# Nanobody recognition of a loop-rich site on 5-carboxymethyl-2-hydroxymuconate isomerase

A protein surface made mostly of loops poses a mixed chemical problem: exposed backbone and polar side chains need partners, while the nonpolar patches between them need close cover. Such a site is examined here on 5-carboxymethyl-2-hydroxymuconate isomerase from Rhodospirillales. All structures and effects are computational predictions, untested by experiment.

Target sequence: MPHLIIEYAAPLAEDINIQDLVEAVFTGAVQSGLFNTKAIKARAHACDNYWVGGTKQAFVHVEIKLLPGRNNDQKKDLTQRVFDQVSAHVKDDVAISVELNDLDANCYTKHS

Starting nanobody: EVQLVESGGGLVQAGGSLRLSCVASGIPISDFALAWYRQPPGNERDWVATIDGVGTNYADSVKGRFTVSRDNAKNTLYLQMNSLEPEDTATYYCWDDDDVIWGQGTLVTVSS

Predicted structure:
Amino acid sequence: MPHLIIEYAAPLAEDINIQDLVEAVFTGAVQSGLFNTKAIKARAHACDNYWVGGTKQAFVHVEIKLLPGRNNDQKKDLTQRVFDQVSAHVKDDVAISVELNDLDANCYTKHS
Amino acid sequence: EVQLVESGGGLVQAGGSLRLSCVASGIPISDFALAWYRQPPGNERDWVATIDGVGTNYADSVKGRFTVSRDNAKNTLYLQMNSLEPEDTATYYCWDDDDVIWGQGTLVTVSS
């Protein structure tokens, strides 16, 4: 754990390499020091249909799912590191947001 | 295969102290995010404390009374519990951020 899930405006793939964006977001999580690198999972989904502020403004949104045990300062640092990685890979006019949510450890199942 | 084995639980009077141990096998204990959880009788597991590459965090209910630490030479995570209260009565589990398998745990009973 964690999962970093990217939703992005599909036309961005014409301007940037989406795999590079995924790897940048992964790097932000690594550099936070909060996780075992082998546990970090990042992926991206293209959005064909979207409306941002009443227009087709391009966007990138990252949802971070993690297990409990981090305080707000650690969480703020994580979102900032991921934000900075996304910001470095897109034009200044791209809307960027990063959020995170704790999962319930009692309700999480995986096979590694 | 990774295994985490808890020990050091027992019966202690309110105000007392106890140190729990968690011995890791199958991998070296390192700068992983490792946590203690506890399950009070009849309840779900609650997060207690985390140690990671940045530092340590504690649940509000134990802050100032409990200390998490690790000894890499012994491949062991510790939970020092001071000023114990009856509401600290629970089965205590250690947790790797990657693992979804709960061990047997170690029972701590705090008598008034």
């Amino acid at each position: 754990m964690p999962h970093l899930i990217i939703e992005y405006a599909a036309p961005l793939a014409e301007d940037i390499n989406i795999q590079d964006l995924v790897e940048a977001v992964f790097t932000g999580a690594v550099q936070s020091g909060l996780f075992n690198t082998k546990a970090i999972k990042a992926r991206a989904h293209a959005c064909d249909n979207y409306w941002v502020g009443g227009t087709k403004q391009a966007f990138v949104h990252v949802e971070i799912k993690l297990l409990p045990g981090r305080n707000n300062d650690q969480k703020k640092d994580l979102t900032q590191r991921v934000f900075d990685q996304v910001s470095a890979h897109v034009k200044d006019d791209v809307a960027i947001s990063v959020e995170l949510n704790d999962l319930d450890a009692n309700c999480y199942t995986k096979h590694s | 295969e990774v295994q985490l084995v808890e020990s050091g639980g027992g019966l202690v009077q309110a105000g007392g102290s106890l140190r729990l141990s968690c011995v890791a096998s199958g991998i070296p204990i390192s700068d992983f995010a490792l946590a203690w959880y506890r399950q009070p009788p009849g309840n779900e597991r609650d997060w207690v404390a985390t140690i990671d590459g940045v530092g340590t965090n504690y649940a509000d209910s134990v802050k100032g009374r409990f200390t998490v630490s690790r000894d890499n030479a012994k491949n062991t995570l510790y939970l020092q519990m001071n000023s114990l209260e009856p509401e600290d009565t629970a089965t205590y589990y250690c947790w790797d951020d990657d693992d979804v398998i709960w061990g047997q745990g170690t029972l701590v009973t705090v008598s008034s």

Numbering is sequential along each chain, and all changes are in the binder. Initially, CDR2 faces target G33, L34, G69, N71 and Q74, while CDR3 reaches target N36, L67, R70, Y108 and K110. Each variant is built on and compared with the current lead, at first the starting nanobody.

## CDR1 and CDR2 at the target's 33–36 loop

For P28->A + D52->N, the predicted binding verdict is favorable, and the variant becomes the current lead. Position 28 has no stable target contact either way. Neutral N52 trades the aspartate's hydrogen bond to target Q74 for contact with target L34, a nonpolar neighbor that may prefer an uncharged partner.

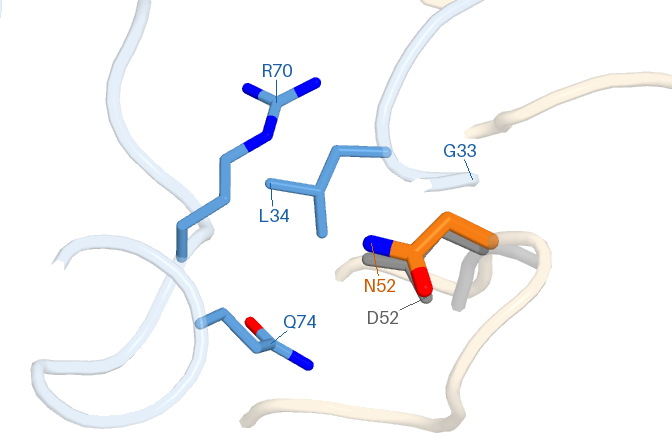
D52->N near target G33, L34, R70 and Q74, with the old side chain gray, the new one orange and target residues blue. Each close-up shows one of several predicted models, with close polar atoms joined by dashes; the text goes by what most predictions agree on, which may be fewer bonds.

The A33->D + G53->R + V54->I variant is predicted to lose affinity. D33 forms a salt bridge with target R70, but the backbone hydrogen bonds from binder 33 to target N36 and binder 53 to target G33 disappear. I54 shifts from target Q74 to G33 and L34. The new charge pair apparently cannot offset the losses.

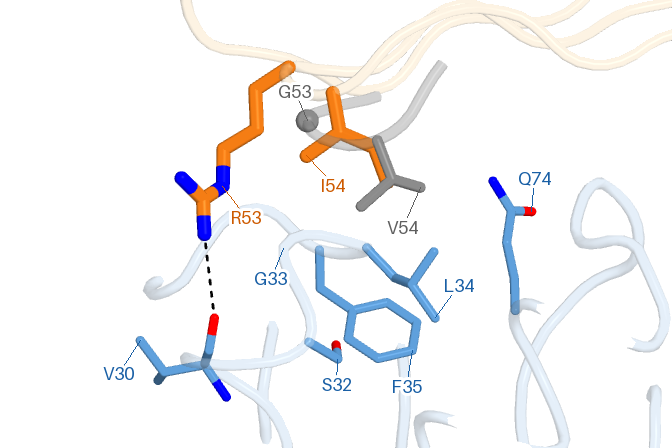
V54->I and G53->R near target G33, L34, F35 and Q74.

The computed effect of A33->I + N52->F + D97->E is favorable for binding, and all three changes carry forward. I33 gives up a backbone bond to target N36 for nonpolar contact with target F35. The longer E97 retains the salt bridge to target R70 and also lies against target L67. F52 only grazes the target, so its contribution is unclear.

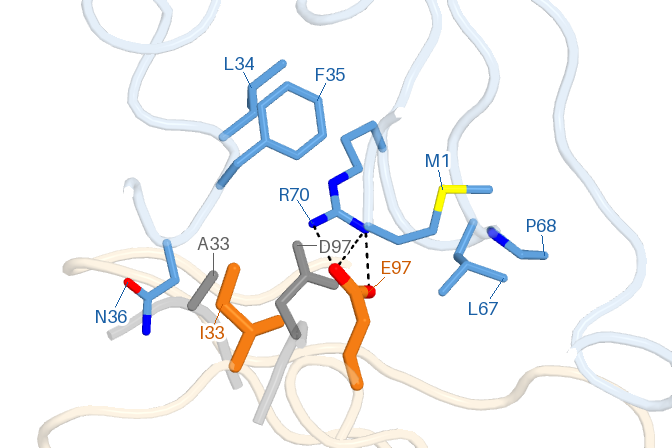
D97->E and A33->I near target F35, N36, L67 and R70.

## The target's 67–71 loop and its neighbors

With T50->D + N57->Q + V100->M, predicted affinity declines sharply from the current lead. No reliable binding arrangement emerges, so the new contacts cannot be read. Previously, N57 hydrogen-bonds to target Q74 and the G69 backbone, and V100 rests against target Y108 and K110.

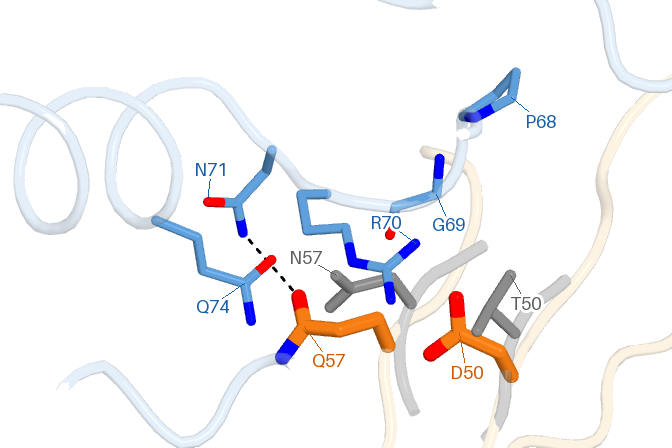
N57->Q and T50->D near target P68, G69, N71 and Q74.

For T50->D + F52->Y + D99->L, the predicted verdict is strongly unfavorable. Y52 gains a hydrogen bond to target Q74, and L99 a backbone bond to target S112. D50, however, sets a carboxylate against target G69, and the cost of stripping water from that charge may outweigh both gains.

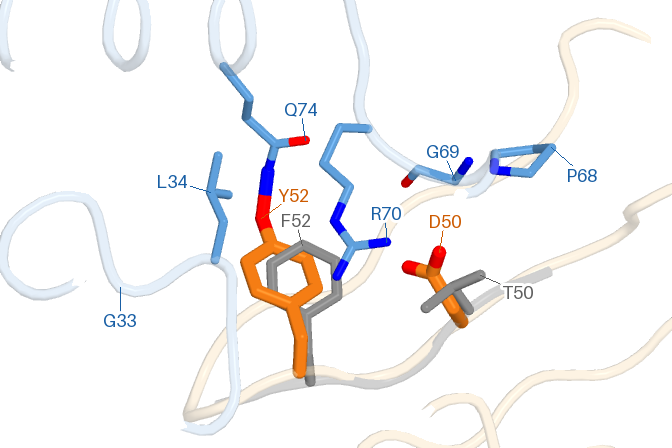
F52->Y and T50->D near target L34, P68, G69 and Q74.

The N57->E + D98->E + V100->P variant loses affinity in the model. E57 bonds to target N71 instead of G69 and Q74, and E98 leaves target N36 for A39 and S112. P100 keeps the valine's contacts, which suggests that the displaced hydrogen bonds matter more.

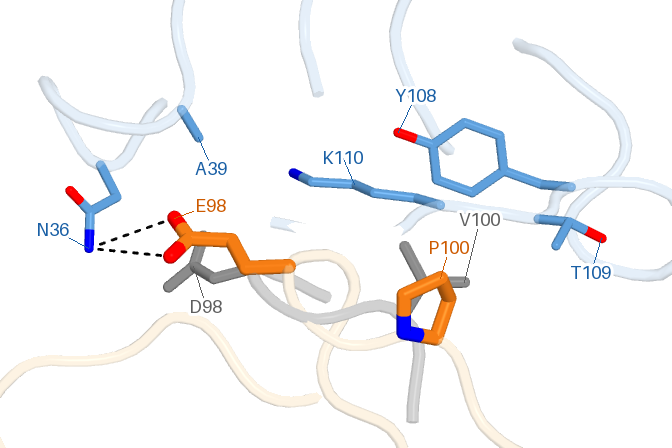
D98->E and V100->P near target N36, A39, Y108 and K110.

The predicted effect of T50->Q + F52->Y + E97->I is highly unfavorable, and the model cannot place the binder with confidence. Isoleucine cannot reproduce the salt bridge from E97 to target R70, a plausible cause, though the other changes may contribute.

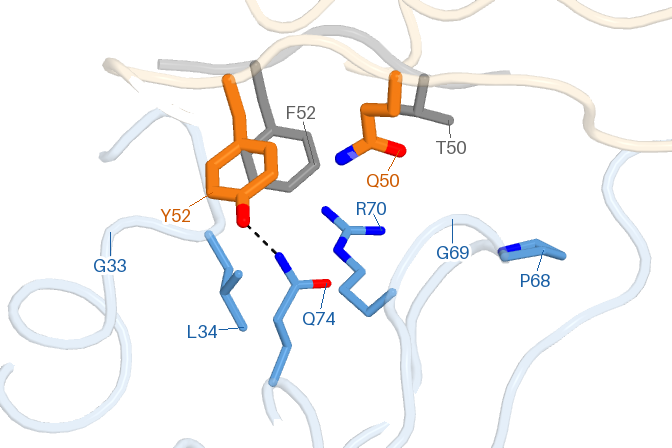
F52->Y and T50->Q near target L34, G69, R70 and Q74.

With N57->I + D98->T, computed affinity falls far below the current lead. I57 touches target N71 and Q74, but its side chain cannot form hydrogen bonds. T98 keeps the backbone bond to target K110 while losing the bond to target N36. Contact alone seems a poor substitute for polar pairing.

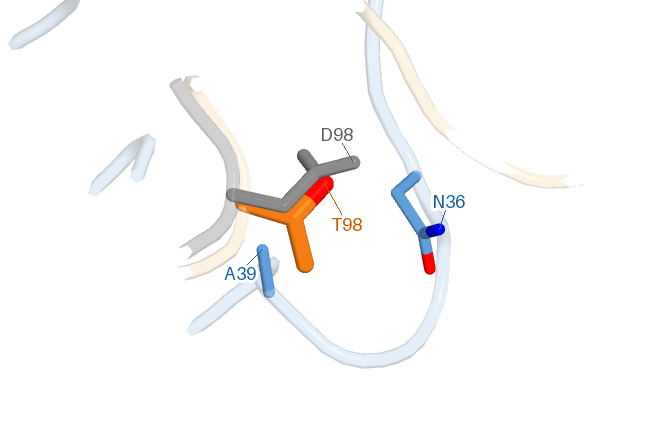
D98->T near target N36 and A39.

For I33->F + F52->L + N57->Y, the modelled verdict is strongly unfavorable. F33 touches target F35 and N36, and L52 meets target L34. Y57 still bonds to target Q74 but not to the G69 backbone, and binder W47 loses target P68. The larger ring may unseat the binder from this loop.

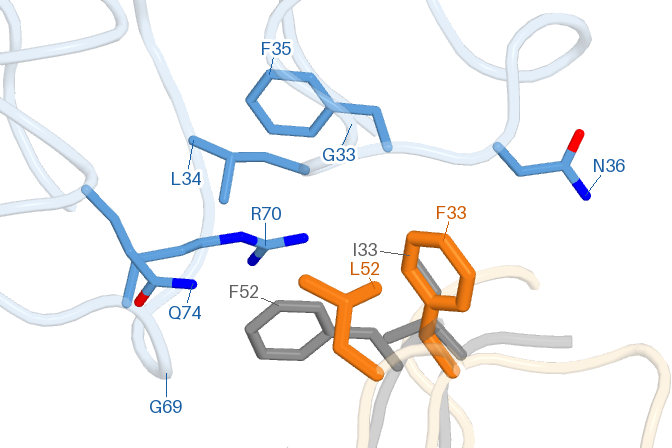
I33->F and F52->L near target L34, F35, N36 and R70.

## Around target N36 and R70

The I29->V + F52->L + V100->A variant gains predicted affinity and becomes the current lead. Position 29 stays off the interface, and the smaller A100 still reaches target Y108 and K110. Where phenylalanine made only glancing contacts, L52 settles against target R70, and binder N57 adds a bond to target N71. Leucine is thus acceptable here, implicating its companions in the preceding variant.

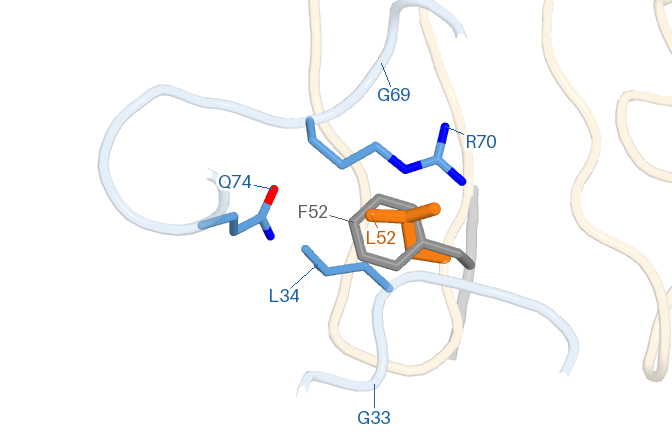
F52->L near target L34, G69, R70 and Q74.

The computed effect of D31->S + D98->G is unfavorable for binding. Both positions lose their hydrogen bonds to target N36, although G98 keeps its backbone bond to target K110. Leaving the target asparagine without these partners probably explains the decline.

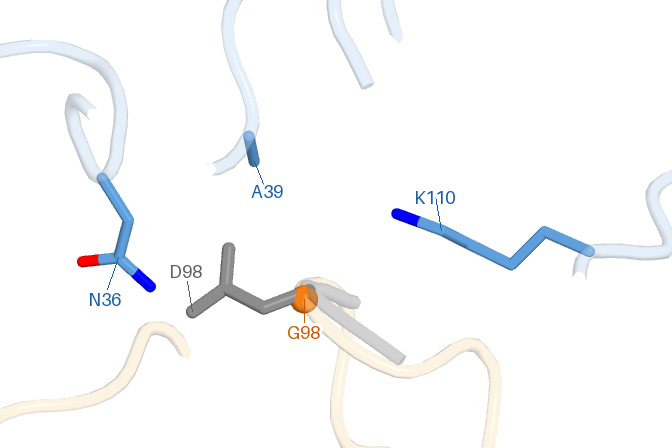
D98->G near target N36, A39 and K110.

With I33->F + N57->H, predicted affinity drops steeply from the current lead. F33 retains target F35 and adds L34, whereas H57 keeps only the bond to target Q74, losing G69 and N71. Suspicion again falls on position 57, though a bulky F33 may share responsibility.

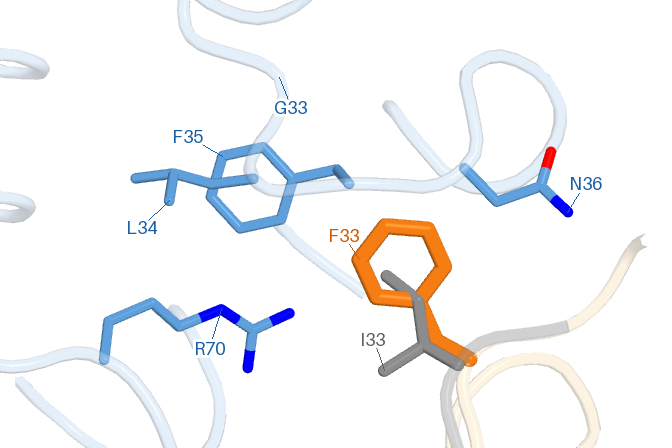
I33->F near target L34, F35 and N36.

For D31->E + L52->N, the predicted verdict is unfavorable. E31 loses the backbone bond to target N36, and N52 merely brushes target R70, where leucine made firm contact. A recovered backbone bond between binder G53 and target G33 appears insufficient compensation.

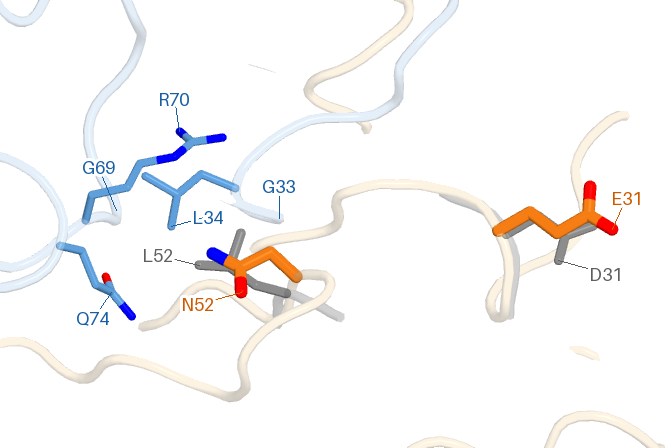
L52->N and D31->E near target G33, L34, G69 and R70.

## Facing target G69 and the C-terminal segment

The T50->V + V54->Y variant roughly keeps its predicted affinity and is not carried forward. The new side chains preserve contact with target G69 and G33, respectively, while binder L52 loses target R70 and binder N57 loses target N71. Valine resembles threonine in shape, so the hydroxyl at position 50 seems dispensable.

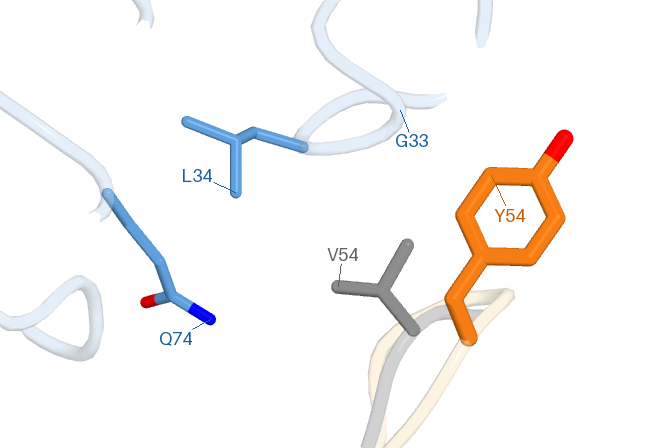
V54->Y near target G33, L34 and Q74.

The modelled effect of T50->P + L52->T + A100->D is highly unfavorable. P50 still meets target G69, but T52 moves from target R70 to L34, and D100 only skims target Y108 and K110. Binder W102 also loses target A105. Proline may distort its strand, and aspartate may suit the target's tyrosine ring poorly.

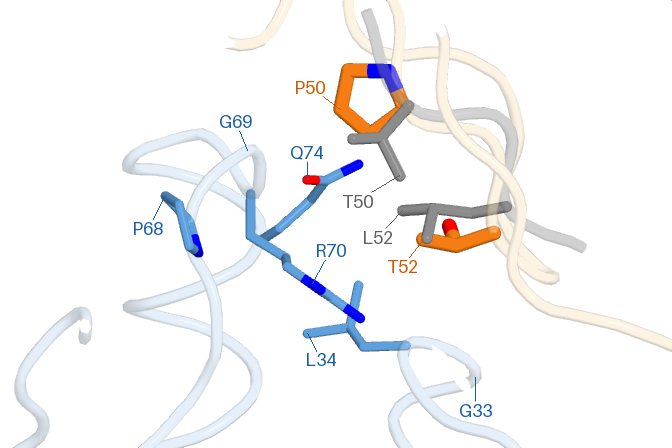
L52->T and T50->P near target L34, P68, G69 and R70.

With T50->S + W95->V + D99->S, computed affinity sinks well below the current lead. Contacts at positions 50 and 99 scarcely change. V95, however, no longer reaches target A105, and binder A100 loses target Y108, suggesting that the large ring supports this side of the interface.

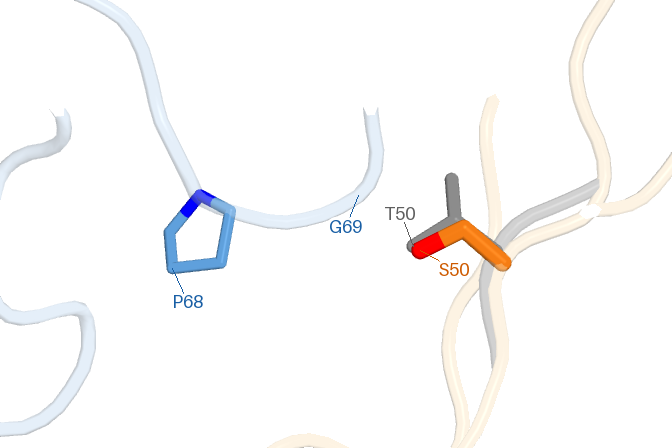
T50->S near target P68 and G69.

For I33->L + V54->Y + N57->Q, the predicted verdict is strongly unfavorable. L33 leaves target F35, and Y54 makes no lasting contact. Q57 touches target Q74 but forms none of the asparagine's hydrogen bonds, so even one extra methylene may misplace the amide.

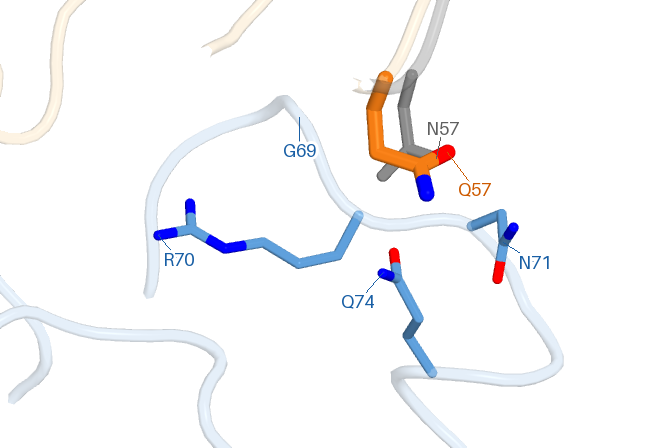
N57->Q near target G69, N71 and Q74.

The T50->I + W95->Y variant is predicted to gain affinity, and both changes are kept. I50 covers target G69 with a larger nonpolar group, while Y95 retains target A105 and adds L67. Binder N57 loses its bond to target N71, which therefore appears expendable. Either change could account for the gain.

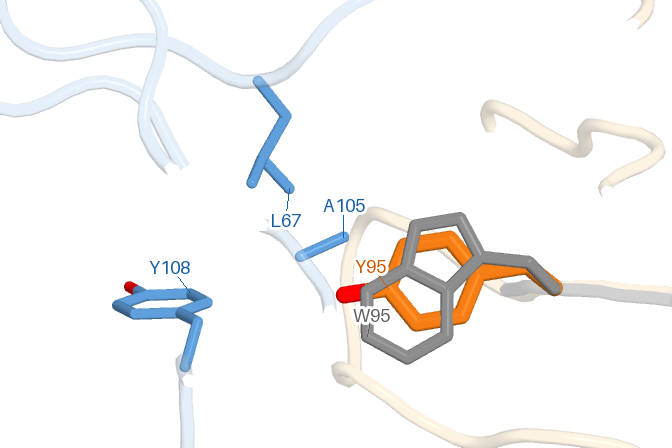
W95->Y near target L67, A105 and Y108.

## What the target asks of a binder

This last variant is the best overall, with a confidently modelled interface and far better predicted binding than the start.

Final nanobody: EVQLVESGGGLVQAGGSLRLSCVASGIAVSDFILAWYRQPPGNERDWVAIILGVGTNYADSVKGRFTVSRDNAKNTLYLQMNSLEPEDTATYYCYDEDDAIWGQGTLVTVSS

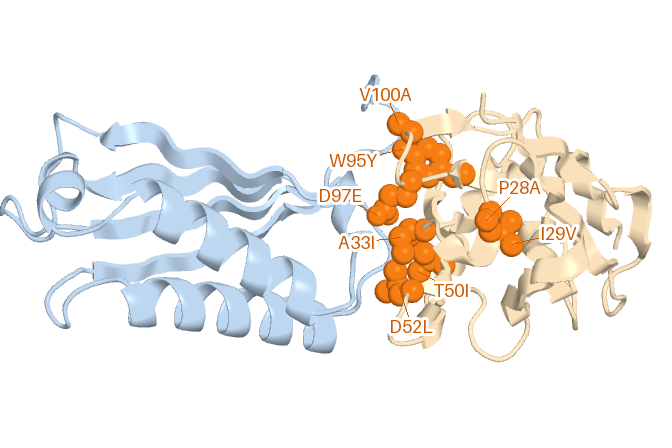
The final complex, with the target pale blue, the binder pale orange and side chains that differ from the start as orange spheres.

Because changes come in groups, each preference is an inference. The predictions favor precise polar partners: binder N57 for target Q74 and the G69 backbone, D31 and D98 for target N36, and E97 for target R70. Around these they favor aliphatic cover, with I33 on target F35, I50 on target G69, L52 on target R70 and a small A100 on target Y108 and K110. An aromatic residue at binder 95 suits target L67 and A105, while framework Y37, R45, W47 and W102 complete the interface.

The predictions disfavor replacing binder N57 or D98, since every variant that does so fares worse, even with a close chemical relative. They also argue against aspartate, glutamine, serine or proline at binder 50, a small residue at 95, and new contacts obtained at the cost of the bonds to target G69 and N36.